A tyrosine at the end of a helix, followed by a glycine and a phenylalanine in a loop, marks the site studied here on an ArsR family transcriptional regulator from Desulfovibrionaceae. The binder is a nanobody. Structures and binding outcomes alike come from computation, and none is measured.

Target: MNKRYEKFELENLRSCVLQTLEETPSGTMNESLLDSIAHGAYGFDSNRKRMVQTLRWLDEKALVKLDAPNESCIVATITAFGSRVAKGVEVCPGVKRPERKA

Starting nanobody: QVQLVESGGGLVQAGGSLRLSCAASGSIIRNGPTGWYRQAPGKQRELVAAIFFLNNTFYADSVKGRFTLSRDNAKNTVYLQMNSLKPEDTAVYYCNVKRGGSYWGQGTQVTVSS

The predicted pose of the binder on its target:
Amino acid sequence: MNKRYEKFELENLRSCVLQTLEETPSGTMNESLLDSIAHGAYGFDSNRKRMVQTLRWLDEKALVKLDAPNESCIVATITAFGSRVAKGVEVCPGVKRPERKA
Amino acid sequence: QVQLVESGGGLVQAGGSLRLSCAASGSIIRNGPTGWYRQAPGKQRELVAAIFFLNNTFYADSVKGRFTLSRDNAKNTVYLQMNSLKPEDTAVYYCNVKRGGSYWGQGTQVTVSS
Repeated sequence: MNKRYEKFELENLRSCVLQTLEETPSGTMNESLLDSIAHGAYGFDSNRKRMVQTLRWLDEKALVKLDAPNESCIVATITAFGSRVAKGVEVCPGVKRPERKA
Repeated sequence: QVQLVESGGGLVQAGGSLRLSCAASGSIIRNGPTGWYRQAPGKQRELVAAIFFLNNTFYADSVKGRFTLSRDNAKNTVYLQMNSLKPEDTAVYYCNVKRGGSYWGQGTQVTVSS
């Protein structure tokens, strides 16, 4: 088990979620669609439990706001701080940033 | 349909260098994790290096500082520069791309002699 890789992957998944929400007109998306996009467009293994845990972490850091309109749905909306982090204007430890080196 | 073509393997003396290439055909590999795994005889396949959508790179501890992974999106190709090679680096090296599924190359043999 490579714990360093798991942490590295998780930090990239946090970035993936913020980028996805930032590119969405409403800034809002449910956990199921976020997991589908992370899998289909970005190559993360499909893992709904991990996505929910990721959204909770992002909410705790005030990068998103969570709402639960029903028992099986979690909806995330990117905050102003989350948007600045997604754009690379601000740094949040635990969220990967673009590397400029060739 | 994605096909991966690896090249650059071969026989090299310890301390030497090799550059592996993995060229993808079909769809552009832009966002998915792309990297290299290796498998020595009698061993499990292990991750060597991976590059993610923001160009963040991960390296296994055994190769960190000696290997460099890079990606040329215009050529749809990833490269693994292997420096200061050791006999324990001897293995078949496989390119891997994840994009809705997992795609593997056929492998290229790297042999490092003392």

Numbering is sequential along each chain and follows no antibody scheme. Every mutation is in the nanobody. Each variant is compared with the reference, the best design so far, which stays in place unless a variant improves on it.

## Variant 1

Leucine 54 to glutamate in CDR2 accompanies lysine 98 to phenylalanine in CDR3. Leu54 rests on the target's Arg97 and Pro98, and Lys98 on its Gly43. The variant is much less likely to bind, by the model. No reliable pose emerges, so the cause is unclear, although a charge may suit the surface of Pro98 poorly.

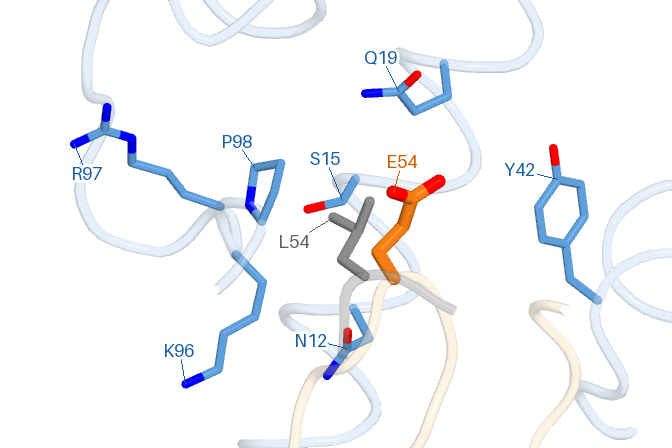
Leucine 54 to glutamate, laid onto the earlier design's pose, with the old side chain gray, the new one orange and target residues including Arg97 and Pro98 blue. These views use one predicted model apiece and draw its polar contacts as dashes; the text counts only contacts that most of the models share.

## Variant 2

The mutations are phenylalanine 53 to leucine and leucine 54 to phenylalanine. Phe53, in CDR2, lies against the target's Asn12, Ser15, Cys16 and Tyr42, beside Leu54 on the Pro98 loop. Predicted binding is far weaker. Leu53 retains only Cys16 and Tyr42, while Phe54 meets Gln19 and Pro98. Moving the ring by one position may leave the surface between the helices underfilled.

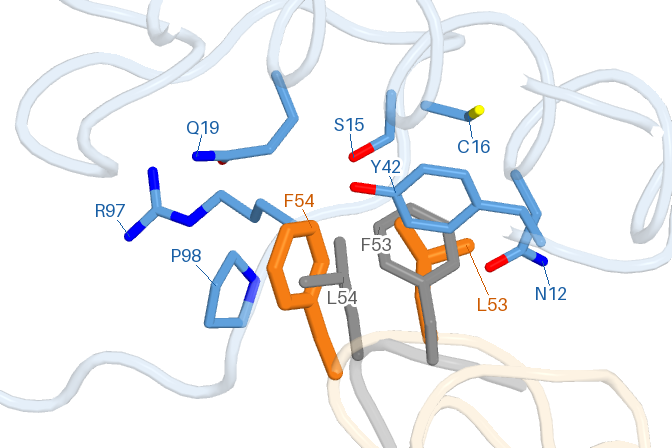
Phenylalanine 53 to leucine and leucine 54 to phenylalanine, with target Cys16, Gln19, Tyr42 and Pro98.

## Variant 3

Asparagine 31 to histidine in CDR1 is paired with asparagine 56 to aspartate in CDR2. Asn31 grazes the target's Ala41 and Tyr42. Asn56 contacts its Phe8 and Lys96 and hydrogen-bonds to Glu99 and the Arg97 backbone. The pair is expected to hurt badly. His31 stays peripheral, while Asp56 exchanges those bonds for one to Asn12 and a salt bridge to Lys96, possibly a poor trade here.

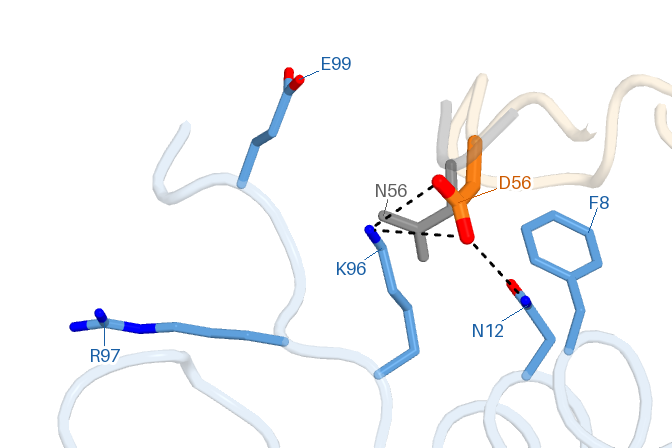
Asparagine 56 to aspartate among target Phe8, Asn12, Lys96, Arg97 and Glu99.

## Variant 4

Asparagine 56 to aspartate now appears alone, replacing the amide bonded to the target's Arg97 and Glu99. The variant is predicted to bind much more weakly. The same exchange occurs, and the nanobody's Leu54 again loses its backbone bond to Glu99. Aspartate cannot donate side-chain hydrogen bonds and may repel Glu99, which could account for the loss in this background.

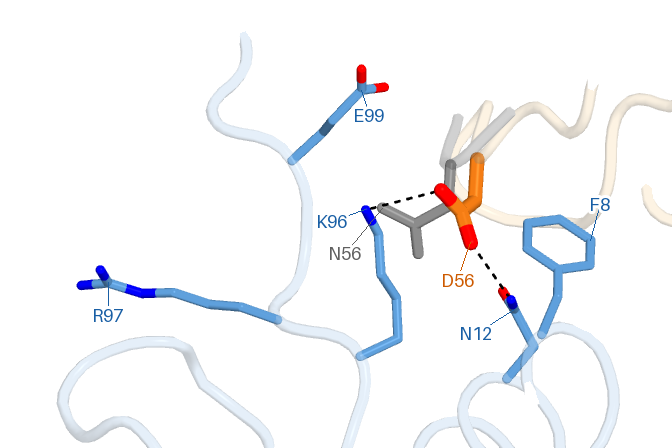
Asparagine 56 to aspartate alone, with target Asn12, Lys96, Arg97 and Glu99.

## Variant 5

This variant combines threonine 57 to lysine in CDR2 with glycine 100 to asparagine in CDR3. Thr57 brushes the target's Phe8 and Glu99, and the Gly100 backbone bonds to its His39. Predicted binding is essentially unchanged. Lys57 remains marginal, and Asn100 gives up His39 to rest on Gly40, suggesting that the His39 bonds are dispensable.

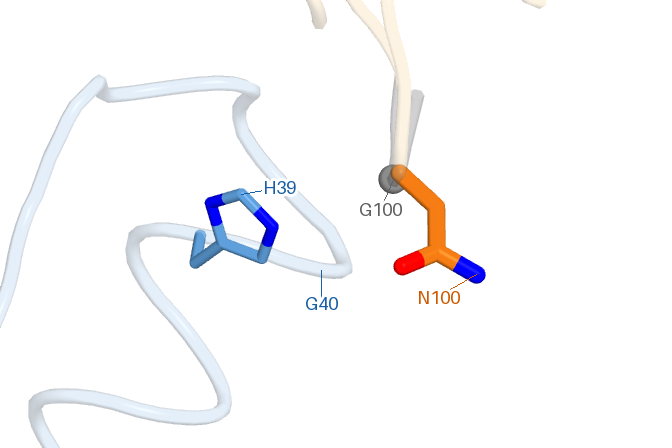
Glycine 100 to asparagine beside target His39 and Gly40.

## Variant 6

Threonine 57 to valine replaces a hydroxyl with a methyl group in a residue that only skims the target's Phe8 and Glu99. The mutation is expected to help, and the variant becomes the reference. Val57 still only skims Phe8, so contacts do not explain the gain. Valine may stabilize the local strand conformation.

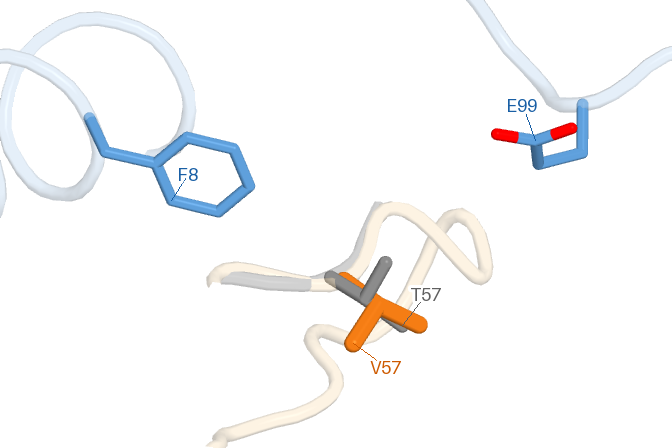
Threonine 57 to valine near target Phe8 and Glu99.

## Variant 7

Phenylalanine 53 to asparagine is combined with asparagine 56 to tyrosine. Phe53 spans the target's Asn12, Ser15, Cys16 and Tyr42, while Asn56 touches Phe8 and bonds to the Arg97 backbone. By the model, binding is far less likely. The complex cannot be placed with confidence. Lost nonpolar surface at 53 and crowding at 56 are both plausible causes.

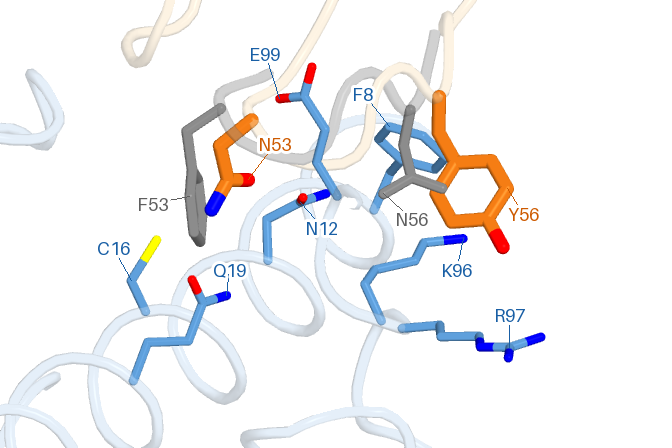
Phenylalanine 53 to asparagine and asparagine 56 to tyrosine, with target Phe8, Asn12, Cys16 and Arg97.

## Variant 8

Asparagine 56 to phenylalanine comes with phenylalanine 58 to methionine. Asn56 sits between the target's Phe8 and Arg97, and Phe58, also in CDR2, covers its Arg4, Tyr5 and Phe8. Much weaker binding is predicted. Again there is no dependable pose. A ring may be too bulky at 56, although the loss of the ring at 58 could also be responsible.

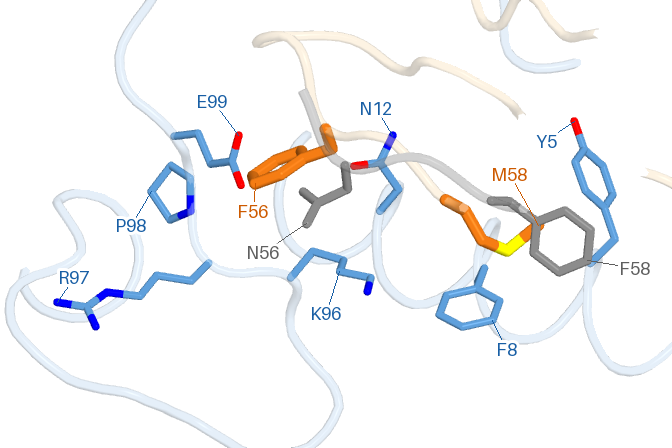
Asparagine 56 to phenylalanine and phenylalanine 58 to methionine, with target Tyr5, Phe8 and Arg97.

## Variant 9

Asparagine 31 to histidine and glycine 32 to leucine alter CDR1. In the reference, Asn31 bonds to the target's Ala41 backbone and contacts Tyr42, while Gly32 only grazes Tyr42 and Gly43. The variant is predicted to bind more tightly, and both mutations are carried forward. His31 and Leu32 each lie against Tyr42. Covering that ring probably outweighs the lost bonds to the target's Ala41 and His39, but neither mutation can be credited alone.

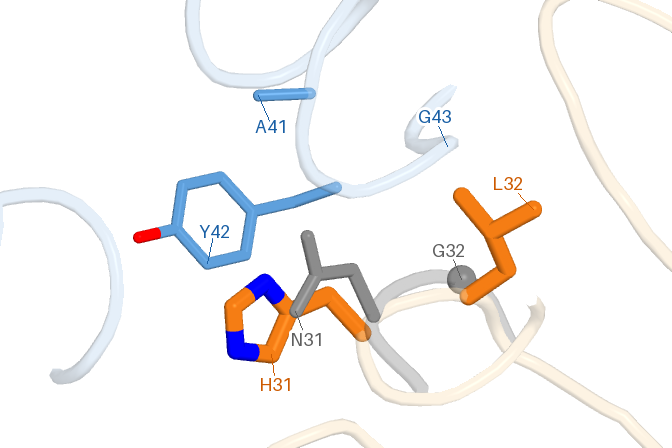
Asparagine 31 to histidine and glycine 32 to leucine, with target Ala41, Tyr42 and Gly43.

## Variant 10

Phenylalanine 52 to leucine joins leucine 54 to phenylalanine in CDR2. Phe52 contacts the target's Tyr5, Phe8, Glu9, Asn12 and Phe44, and Leu54 now rests on its Lys96 and Pro98. The combination is expected to hurt substantially. Leu52 falls short of Phe44, and Phe54 leaves Lys96 for Ser15, Gln19 and Arg97. Poorer filling of the target's aromatic cluster may contribute.

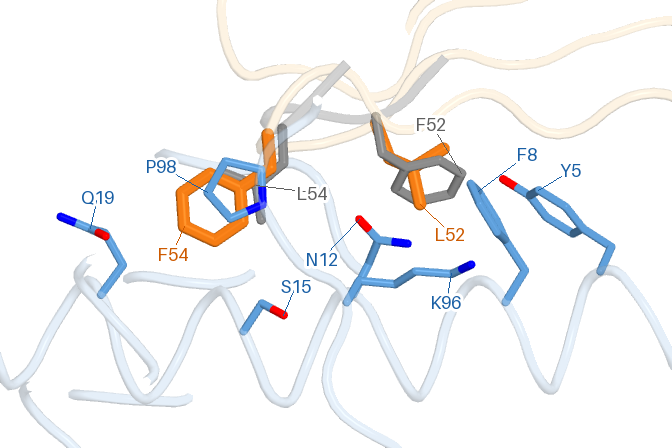
Phenylalanine 52 to leucine and leucine 54 to phenylalanine, with target Tyr5, Phe8, Gln19 and Pro98.

## Variant 11

The mutations are proline 33 to threonine in CDR1 and phenylalanine 58 to valine. Pro33 lies on the target's Gly43, and Phe58 on its Arg4, Tyr5 and Phe8. This variant is less likely to bind, by the model. Thr33 adds hydrogen bonds to the backbone of Tyr42 and Gly43, but Val58 loses Arg4. Reduced coverage of the first helix is a possible cause.

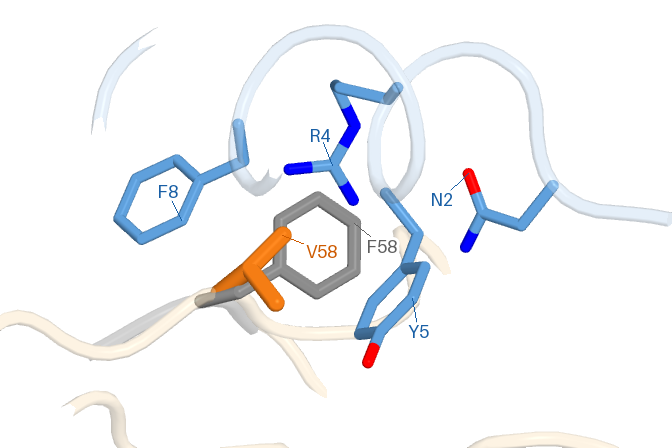
Phenylalanine 58 to valine, with target Asn2, Arg4, Tyr5 and Phe8.

## Variant 12

Asparagine 56 to aspartate returns, now alongside His31, Leu32 and Val57. Asn56 again bonds to the target's Arg97 and Glu99. Predicted binding stays about level. Asp56 keeps Phe8 and bonds to Asn12, without a salt bridge. The contacts do not explain the difference from variant 4, though the retained mutations may reduce dependence on the Glu99 loop.

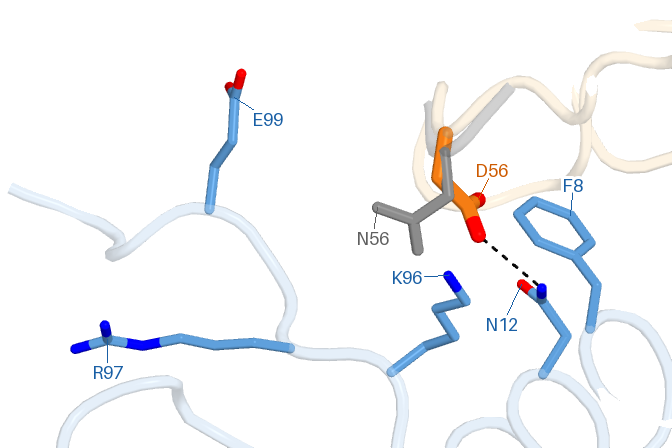
Asparagine 56 to aspartate, with target Phe8, Asn12, Lys96 and Glu99.

## Variant 13

Valine 57 to isoleucine is paired with arginine 99 to lysine in CDR3. The original residues make only glancing contact with the target's Phe8 and Gly43, respectively. The pair is expected neither to help nor to hurt. Both replacements remain at the margin, where such conservative changes probably matter little.

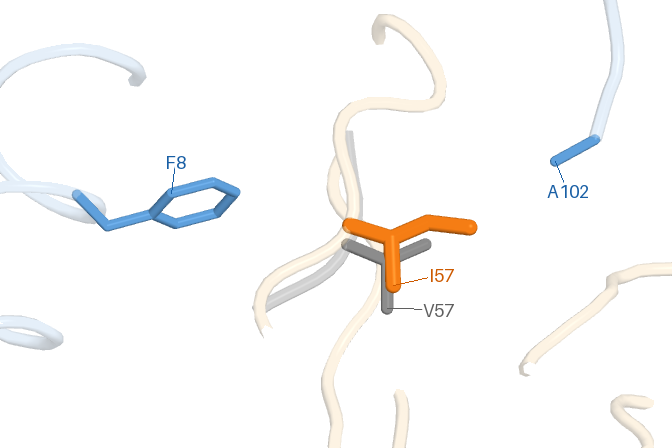
Valine 57 to isoleucine near target Phe8 and Ala102.

## Variant 14

Alanine 50 to leucine accompanies phenylalanine 52 to leucine in CDR2. Ala50 just reaches the target's Tyr5, while Phe52 extends from its first helix to Phe44. The variant is predicted to bind more weakly. Leu50 settles on Tyr5, but Leu52 keeps only Phe8 and Asn12. The added bulk apparently does not replace the ring.

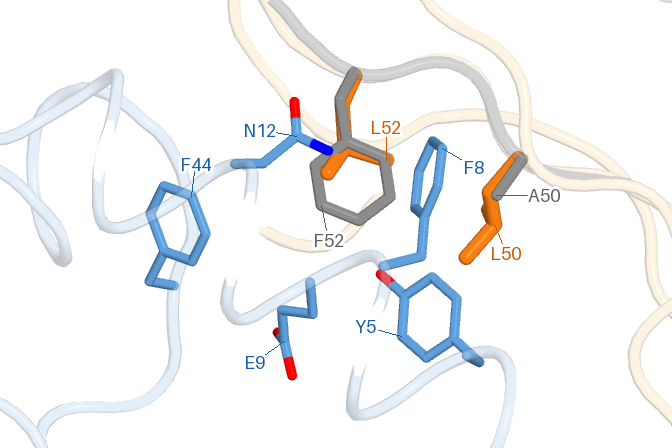
Alanine 50 to leucine and phenylalanine 52 to leucine, with target Tyr5, Phe8, Glu9, Asn12 and Phe44.

## Variant 15

Alanine 50 to proline and phenylalanine 58 to tryptophan both face the target's first helix, where Ala50 brushes Tyr5 and Phe58 covers Arg4, Tyr5 and Phe8. By the model, the variant is about as likely to bind as the reference. Pro50 meets Tyr5, and Trp58 preserves the ring's contacts while adding Asn2. This edge appears to accommodate a larger aromatic without rewarding it.

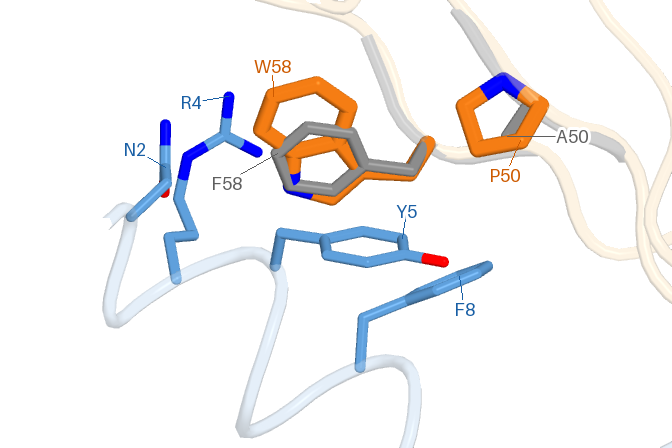
Alanine 50 to proline and phenylalanine 58 to tryptophan, with target Asn2, Arg4, Tyr5 and Phe8.

## Variant 16

Leucine 54 to glycine removes the side chain from a residue that rests on the target's Lys96 and Pro98 and forms a backbone bond with Glu99. The mutation is expected to hurt. Gly54 hardly contacts that loop, and the nanobody's Asn56 also loses Glu99. Leucine probably helps hold CDR2 against the loop.

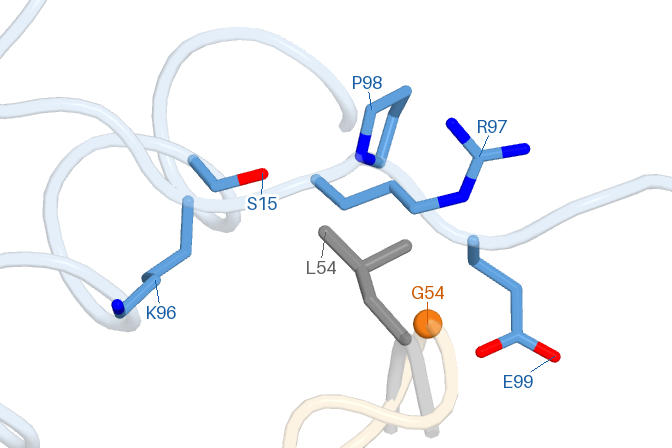
Leucine 54 to glycine, with target Lys96, Arg97, Pro98 and Glu99.

## Variant 17

Leucine 54 to phenylalanine, on its own, enlarges the side chain lying on the target's Lys96 and Pro98. Weaker binding is predicted. Phe54 reaches Ser15, Gln19 and Arg97 but leaves Lys96, and the nanobody's Asn56 loses Glu99. Fit seems to matter more than contact area here. The steeper decline in variant 10 suggests that Leu52 carries an additional cost.

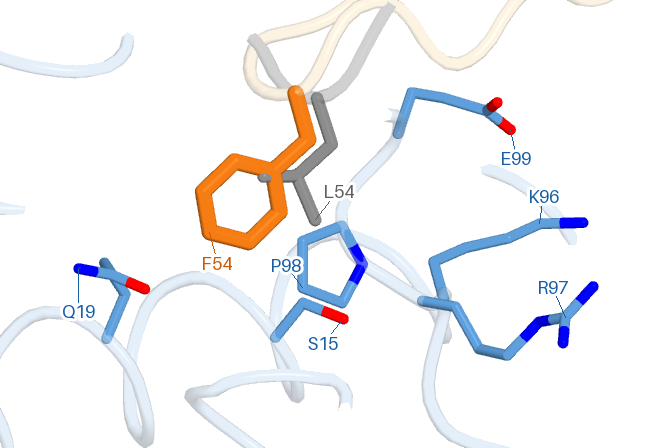
Leucine 54 to phenylalanine, with target Ser15, Gln19, Lys96, Arg97 and Pro98.

## Variant 18

Proline 33 to isoleucine is combined with asparagine 56 to aspartate. Pro33 contacts the target's Gly43, and Asn56 bonds to its Arg97 and Glu99. The variant is more likely to bind, by the model, and becomes the reference.

Ile33 supplies a backbone NH, which proline lacks, to bond with the target's Tyr42, and its side chain reaches Phe44. Asp56 bonds to Asn12 and forms a salt bridge with Lys96, while the nanobody's Gly100 regains His39. Because Asp56 alone is neutral on the same reference, the gain probably comes from Ile33 or from the pairing.

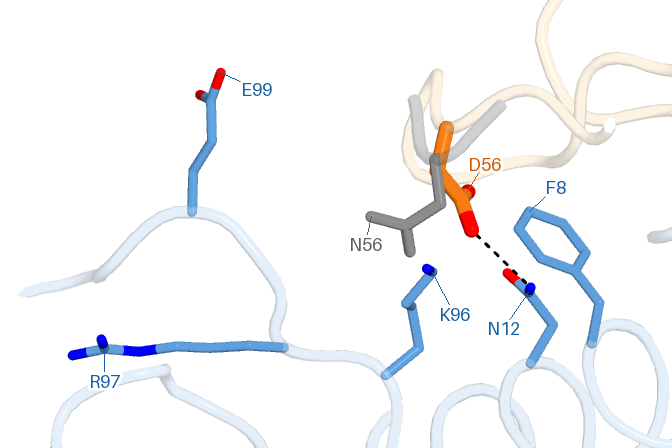
Asparagine 56 to aspartate, with target Phe8, Asn12 and Lys96.

## What the predictions favor

Variant 18 is the best design overall. It carries His31, Leu32, Ile33, Asp56 and Val57, has a confidently modelled interface, and is predicted to bind far more tightly than the starting nanobody.

Final nanobody: QVQLVESGGGLVQAGGSLRLSCAASGSIIRHLITGWYRQAPGKQRELVAAIFFLNDVFYADSVKGRFTLSRDNAKNTVYLQMNSLKPEDTAVYYCNVKRGGSYWGQGTQVTVSS

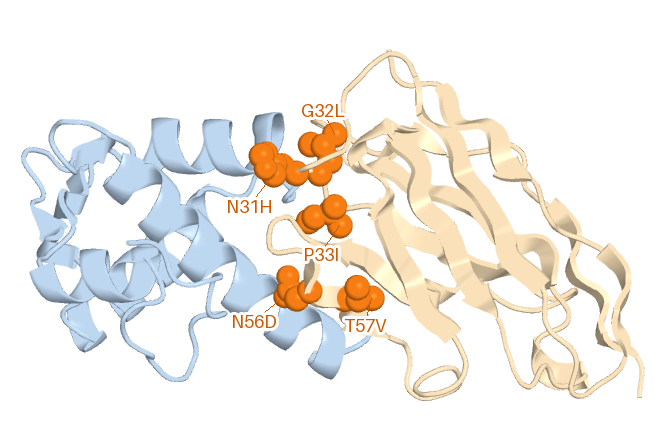
The final complex, with the target pale blue, the nanobody pale orange and the side chains that differ from the start as orange spheres.

The predictions favor an aromatic core in CDR2: Phe52 against the target's Tyr5, Phe8 and Phe44, Phe53 against Cys16 and Tyr42, and phenylalanine or tryptophan at 58 over Arg4, Tyr5 and Phe8. Every variant lacking one of these rings fares worse, although each also carries another mutation. Unchanged framework residues flank this core, with Leu47 on the target's Tyr5 and Asp61 paired with its Arg4.

In CDR1, the favored arrangement covers the target's Tyr42 with His31 and Leu32 and places a nonpolar residue with a free backbone NH at 33, beside Gly43 and Phe44. Leucine suits position 54 on the target's Pro98 better than glycine or phenylalanine, and valine suits 57 better than threonine. Position 56 appears to need a small polar side chain, with aspartate acceptable only in the later background. The predictions argue against shrinking the core aromatics, placing rings at 54 or 56, and assuming that an added contact or salt bridge improves binding by itself.